How does a binder grip a surface that is both oily and charged? Our site, on a type II toxin-antitoxin system RelE/ParE family toxin from Flexithrix dorotheae, is largely helical, with hydrophobic side chains lying among glutamates and glutamines. We approach it with a nanobody, comparing each variant with the parent, the best design so far. Every structure and every verdict on binding here is computed, not measured.

The target: MELYQVIFSHKAFEDVQEAVEWYEEQKQGLGIEFTLKLEEAKVLLESNPELYRKVEAEIRKMSLKKFPYALFYEIDEPAREVGIIAVLHHKRGPEVFKKRLKLE

The starting nanobody, numbered sequentially along its chain: EVQLVESGGGLVQAGGSLRLSCAASGSFDGVLLMRWYRQAPGKQRELVASITSGGRTNYVDSVKGRFTISRDNAENTLYLQMNSLKPEDTAVYYCWDLRLDNNINRYWGQGTQVTVSS

A model of the two together, with the target as the first chain:
């Protein structure tokens, strides 16, 4: 079975940097735990990206375990790629990711 | 693949200073968190200091006020300025890097020896 290649956009990478920054400020090592859960999510998307529901057009949402964050992504089936467009705290809501879509 | 290479270790008398460097073979653009660890003979490796991509620092209590972690993004180099060194600081010092490039990767340096004589 072929795996999907998961690719973080520049903005999604900045989201991860901000999250790690914030969690390390709260407790040393908590940012590392955040990346472990992000890594688990990435592995699931590599094999089964269609398991999670669409929330806007072709964009899907996957919630992280333990942390109140979600990955927003789209699937490029011809390329077998999963593009992570945002990694956002639940309270920042769809407004941030909708603005990001318009700036494509 | 990233390689981390430490330098600047050596023998120094108590009360002296050393500056450790950790040169990365790649850009810091993907870095999430960097740390210095140390391991004294017969002991477990322990955290010394950490710095986030945004520049926020944290230190173990035994080195607060004496050690300063910093990074130079233009030179892709992490530093540890060690002042007022004590024999208890004698250890191999390791650079550590957590980053998001194609994957979430963790890299270790090979270590540099710091020996503080009384």
């Amino acid at each position: 079975m072929e795996l999907y290649q998961v690719i973080f956009s520049h903005k999604a990478f900045e989201d991860v940097q901000e999250a790690v920054e914030w969690y390390e400020e709260q407790k040393q090592g908590l940012g590392i735990e955040f990346t472990l859960k992000l890594e688990e999510a990435k592995v699931l998307l590599e094999s089964n990206p269609e398991l999670y529901r669409k929330v806007e057009a072709e964009i899907r949402k996957m919630s992280l375990k333990k942390f109140p964050y979600a990955l927003f992504y789209e699937i490029d089936e011809p390329a077998r790629e999963v593009g992570i467009i945002a990694v956002l705290h639940h309270k920042r809501g769809p407004e941030v990711f909708k603005k990001r879509l318009k700036l494509e | 693949e990233v390689q981390l290479v430490e330098s600047g270790g050596g023998l120094v008398q108590a009360g002296g200073s050393l500056r450790l460097s950790c040169a990365a073979s790649g850009s810091f653009d993907g870095v999430l968190l960097m740390r210095w660890y140390r391991q004294a003979p017969g002991k477990q490796r322990e955290l010394v200091a950490s710095i986030t991509s945004g520049g926020r620092t944290n230190y173990v209590d035994s080195v607060k006020g004496r050690f300063t972690i910093s990074r130079d993004n233009a030179e892709n180099t992490l530093y540890l300025q060690m002042n007022s060194l004590k024999p208890e600081d004698t250890a191999v010092y390791y650079c550590w890097d957590l980053r998001l490039d194609n994957n979430i990767n963790r890299y270790w340096g090979q270590g540099t020896q710091v020996t503080v004589s009384s």

## L33E and L100F

The predicted effect of L33E in CDR1, together with L100F in CDR3, is much weaker binding. F100 touches target F8, F13 and V16, just as leucine does. E33, however, gives up leucine's contact with target I32 and brings a negative charge near target E24. That makes it the likelier culprit, though the pair is never separated.

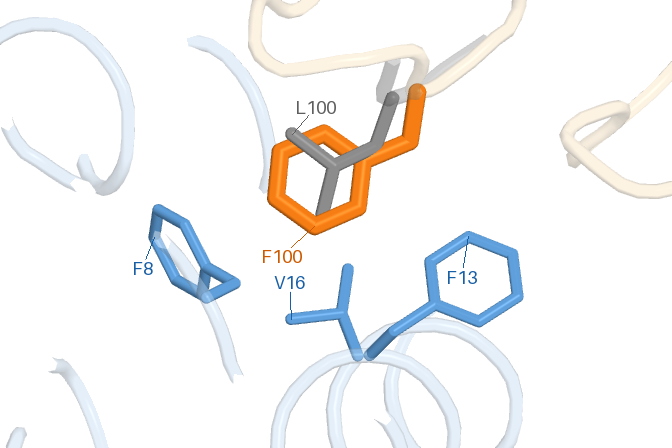
L100F beside target F8, F13 and V16, with the old side chain gray, the new one orange and target residues blue. Each close-up shows one of several predicted models, with close polar atoms joined by dashes; some don't hold up in repeat predictions, and the text doesn't count them.

## N58M

Judged against the parent, N58M in CDR2 improves predicted binding. Both side chains rest on target Q28, but flexible, nonpolar methionine may cover it better. Binder L32 also picks up target V20. We carry M58 forward.

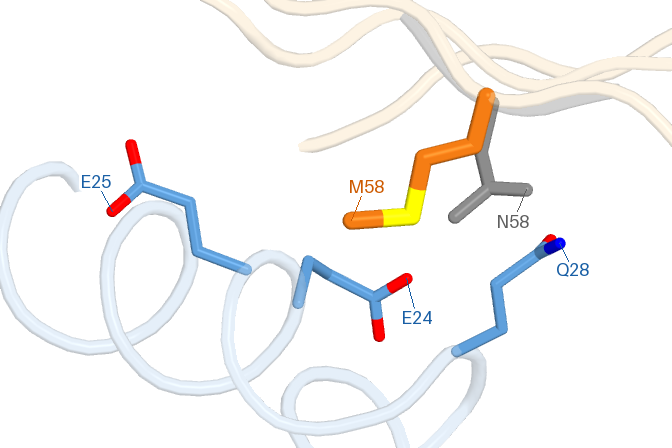
N58M with target E24, E25 and Q28.

## I104V

The I104V variant should bind less tightly than its parent. In CDR3, isoleucine lies against target L38 and E39, while valine, one carbon shorter, reaches only E39. Binder L32 also loses target V20. Reach seems to matter here.

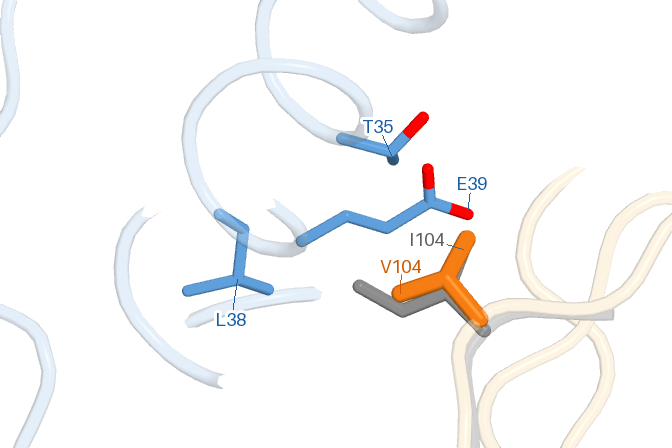
I104V with target T35, L38 and E39.

## L32Y

With L32Y in CDR1, modelled binding gets much weaker. Leucine nestles against target V16, Q17 and V20. Tyrosine keeps V20 but turns toward target I32 and T35, hydrogen bonding to the I32 backbone. The whole nanobody shifts, and despite new CDR3 contacts, its T52 lets go of target E21. The ring is probably too large for leucine's place.

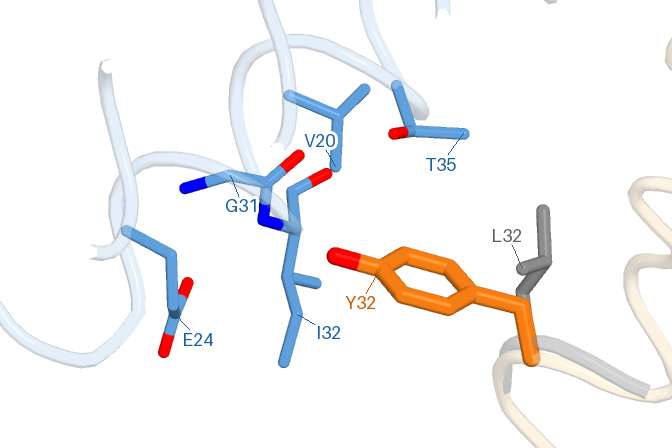
L32Y, with the old binder laid onto the new pose, near target V20, E24, G31, I32 and T35.

## S53Y

The effect of S53Y in CDR2 is a reduction in predicted binding. Serine only grazes target Q17 and E21, whereas tyrosine presses against Q17. Extra contact need not help, and bulk may be awkward here.

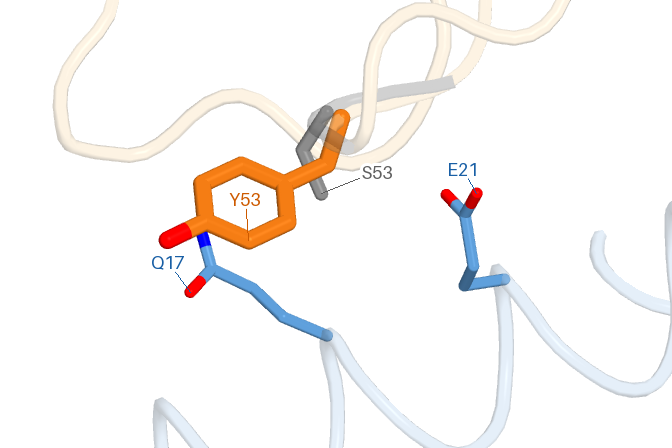
S53Y with target Q17 and E21.

## L32I

The L32I variant is expected to bind far less tightly. Isoleucine holds target V20 but loses V16 and Q17, and binder L100 loses target V16 too. These side chains are isomers, so shape is the likely cause: isoleucine branches closer to the backbone.

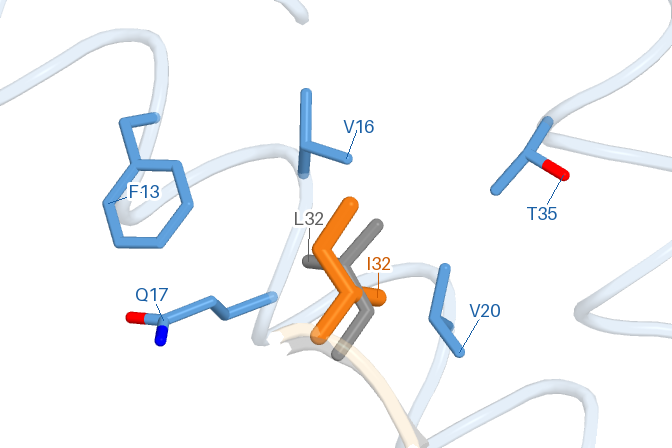
L32I with target F13, V16, Q17, V20 and T35.

## D29L and G54N

Combine D29L in CDR1 with G54N in CDR2, and predicted binding weakens. Residue 29 only brushes the target either way. Glycine's backbone hydrogen bond to target E21 gives way to packing by asparagine. Losing that bond may outweigh new contacts by binder L32 and S53, but we cannot apportion the blame.

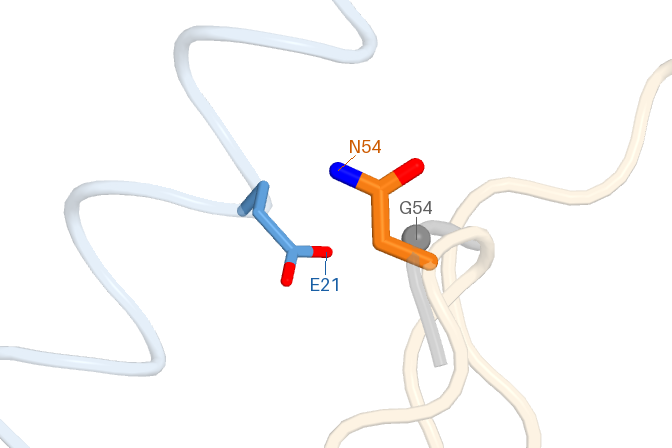
G54N with target E21.

## N102S

The computed effect of N102S in CDR3 is neutral. Asparagine and serine both merely skim target V6 and K42, so there seems little to gain or lose. The parent stays.

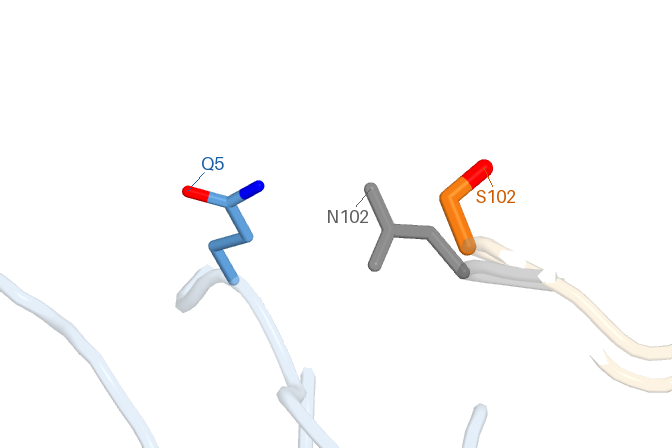
N102S with target Q5.

## V31A and L32V

A variant with V31A and L32V, both in CDR1, should bind far less tightly. Residue 31 loses its backbone hydrogen bond to target Q17, and the shorter V32 misses target V16. Either could matter, although every replacement for L32 so far has lost V16.

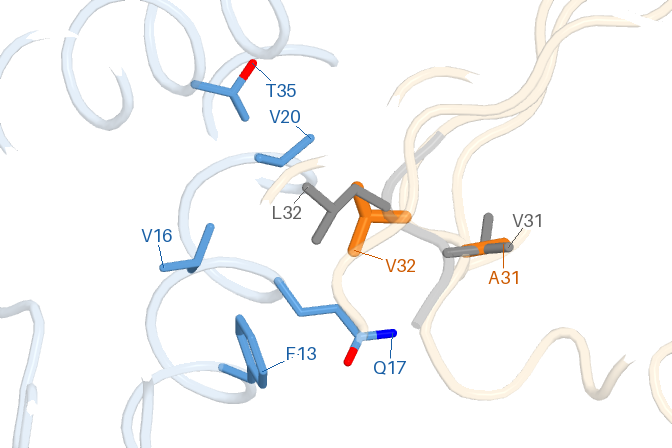
V31A and L32V with target F13, V16, Q17, V20 and T35.

## S50D

After S50D in CDR2, predicted binding is about the same. Serine's hydrogen bond to target Q28 disappears, aspartate sits near the like-charged target E24, and binder L98 leaves target T35. That all sounds costly, so the contacts do not explain this result. We keep serine.

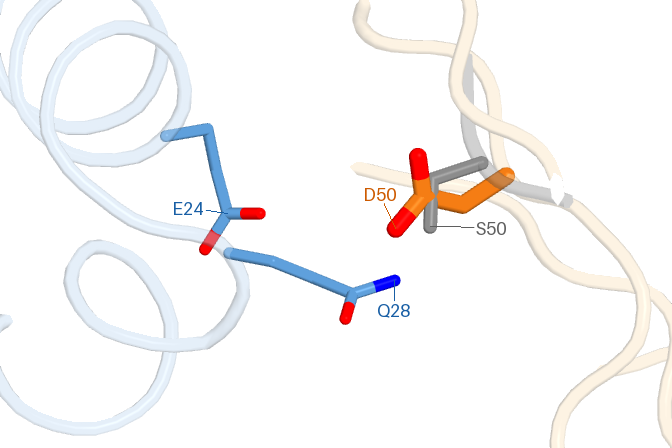
S50D with target E24 and Q28.

## T52H and I104T

Together, T52H in CDR2 and I104T in CDR3 sharply reduce predicted binding. In the parent, T52 hydrogen bonds to target E21 and leans on E21 and E24, while I104 covers target L38 and E39. The variant cannot be placed reliably, so we can neither read its contacts nor single out one substitution.

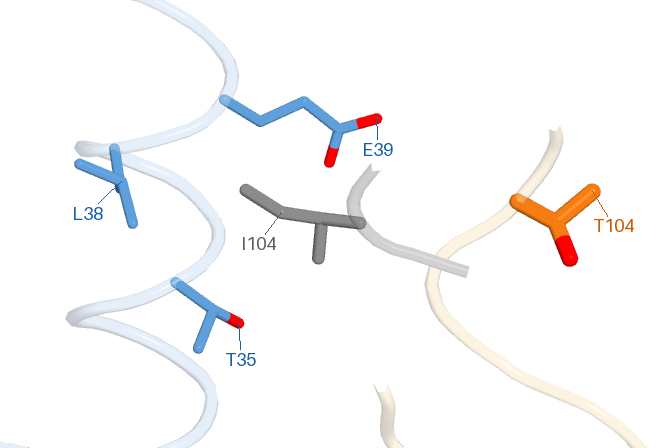
I104T, with the variant laid onto the earlier design's pose, near target T35, L38 and E39.

## G30N and R56K

The variant with G30N in CDR1 and R56K in CDR2 should bind more tightly. Residue 30 hardly meets target F13 before or after. Arginine forms a salt bridge with target E25, whereas lysine lies across both E21 and E25 without one in this model. Binder S53 also settles against target Q17. Lysine may fit these glutamates better, but neither substitution is tested alone. Both go forward.

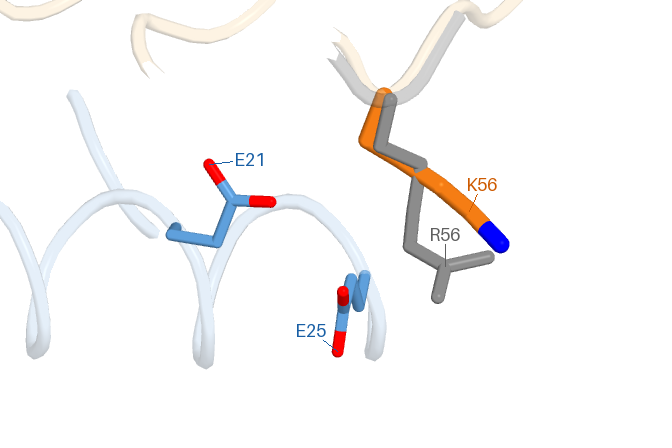
R56K with target E21 and E25.

## I104V on the new parent

This time, the predicted effect of I104V is much weaker binding. Valine keeps target T35 and E39 but again misses L38, and binder L98 and R106 both lose target T35. Two backgrounds now suggest that reaching L38 matters.

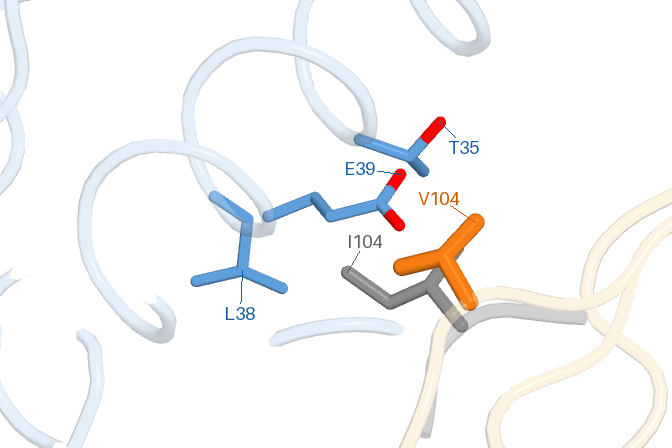
I104V with target T35, L38 and E39.

## R106N

Against the parent, R106N in CDR3 is neutral for computed binding. Arginine offers a hydrogen bond to target T35 and a salt bridge to E39, while asparagine makes no lasting contact. Perhaps those bonds barely repay the cost of displacing water. R106 stays.

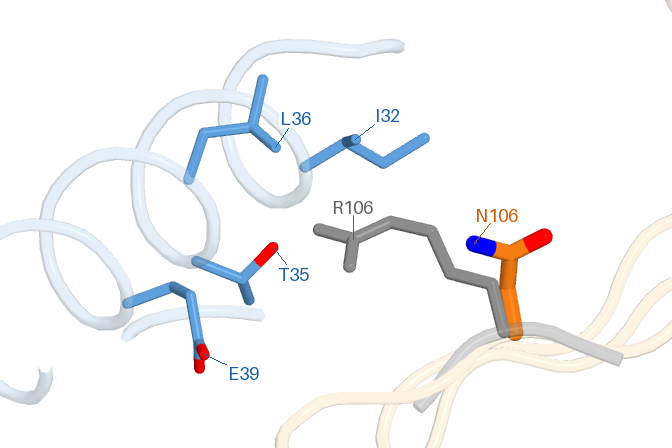
R106N with target I32, T35, L36 and E39.

## S53G

The S53G variant should bind more tightly than its parent. Serine here hydrogen bonds to and rests on target Q17, which glycine scarcely touches. Meanwhile, framework L47 gains target Q28, and binder I104 loses target T35. Removing the side chain may let CDR2 settle more comfortably, consistent with the tyrosine result. We adopt G53.

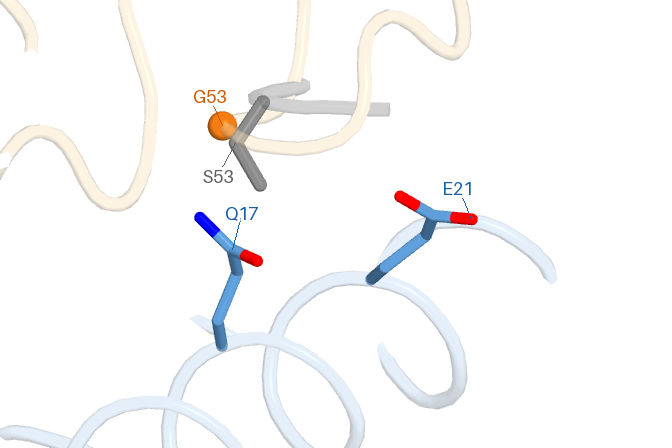
S53G with target Q17 and E21.

## G53D and I104F

With G53D and I104F together, modelled binding gets much weaker. Aspartate hydrogen bonds to target Q17, and phenylalanine adds target F8 and T35 to L38 and E39. Yet elsewhere, binder L32 loses target V20, L100 loses V16, and T52 loses its hydrogen bond to E21. Either larger side chain could be prying the interface apart.

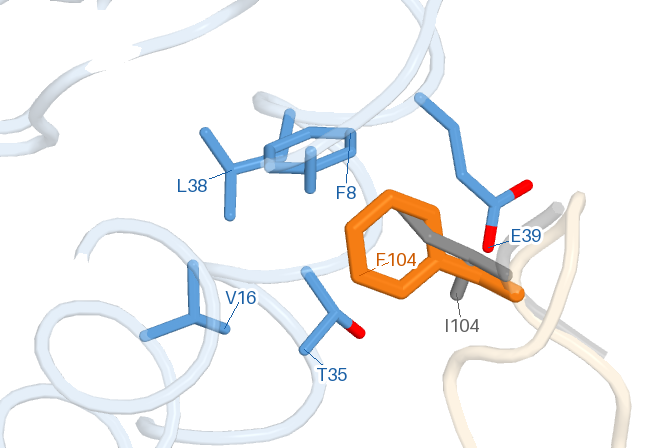
I104F with target F8, V16, T35, L38 and E39.

## What the target asks for

The best design carries G30N, S53G, R56K and N58M. Its modelled interface is confident, and it is predicted to bind far better than the start.

Its sequence: EVQLVESGGGLVQAGGSLRLSCAASGSFDNVLLMRWYRQAPGKQRELVASITGGGKTMYVDSVKGRFTISRDNAENTLYLQMNSLKPEDTAVYYCWDLRLDNNINRYWGQGTQVTVSS

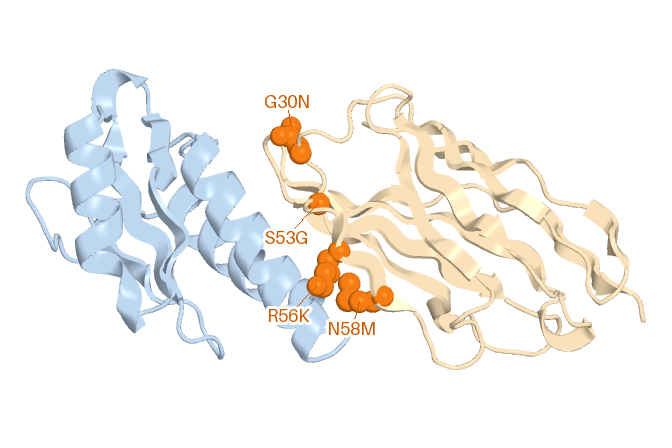
The final complex, with the target pale blue, the binder pale orange and side chains that differ from the start as orange spheres.

The predictions favor closely fitted hydrophobic side chains. The clearest cases are binder L32, against target F13, V16, Q17 and V20, and binder I104, reaching target L38. Around them, the nanobody's L33 and W96 cover target I32, and its L100 meets target F8, F13 and V16.

Along the acidic stretch, the favored design hydrogen bonds its T52 to target E21, and its R35 and K56 form salt bridges with target E24 and E25, respectively. The models prefer methionine at binder position 58, over target E24 and Q28, and glycine at 53. Binder positions 50, 102 and 106 tolerate the substitutions tried.

The predictions argue against reshaping L32, shortening I104, adding bulk at 53 and, less certainly, placing an acid at 33. Above all, they favor preserving the overall fit, because a new local contact can come at the expense of others across the interface.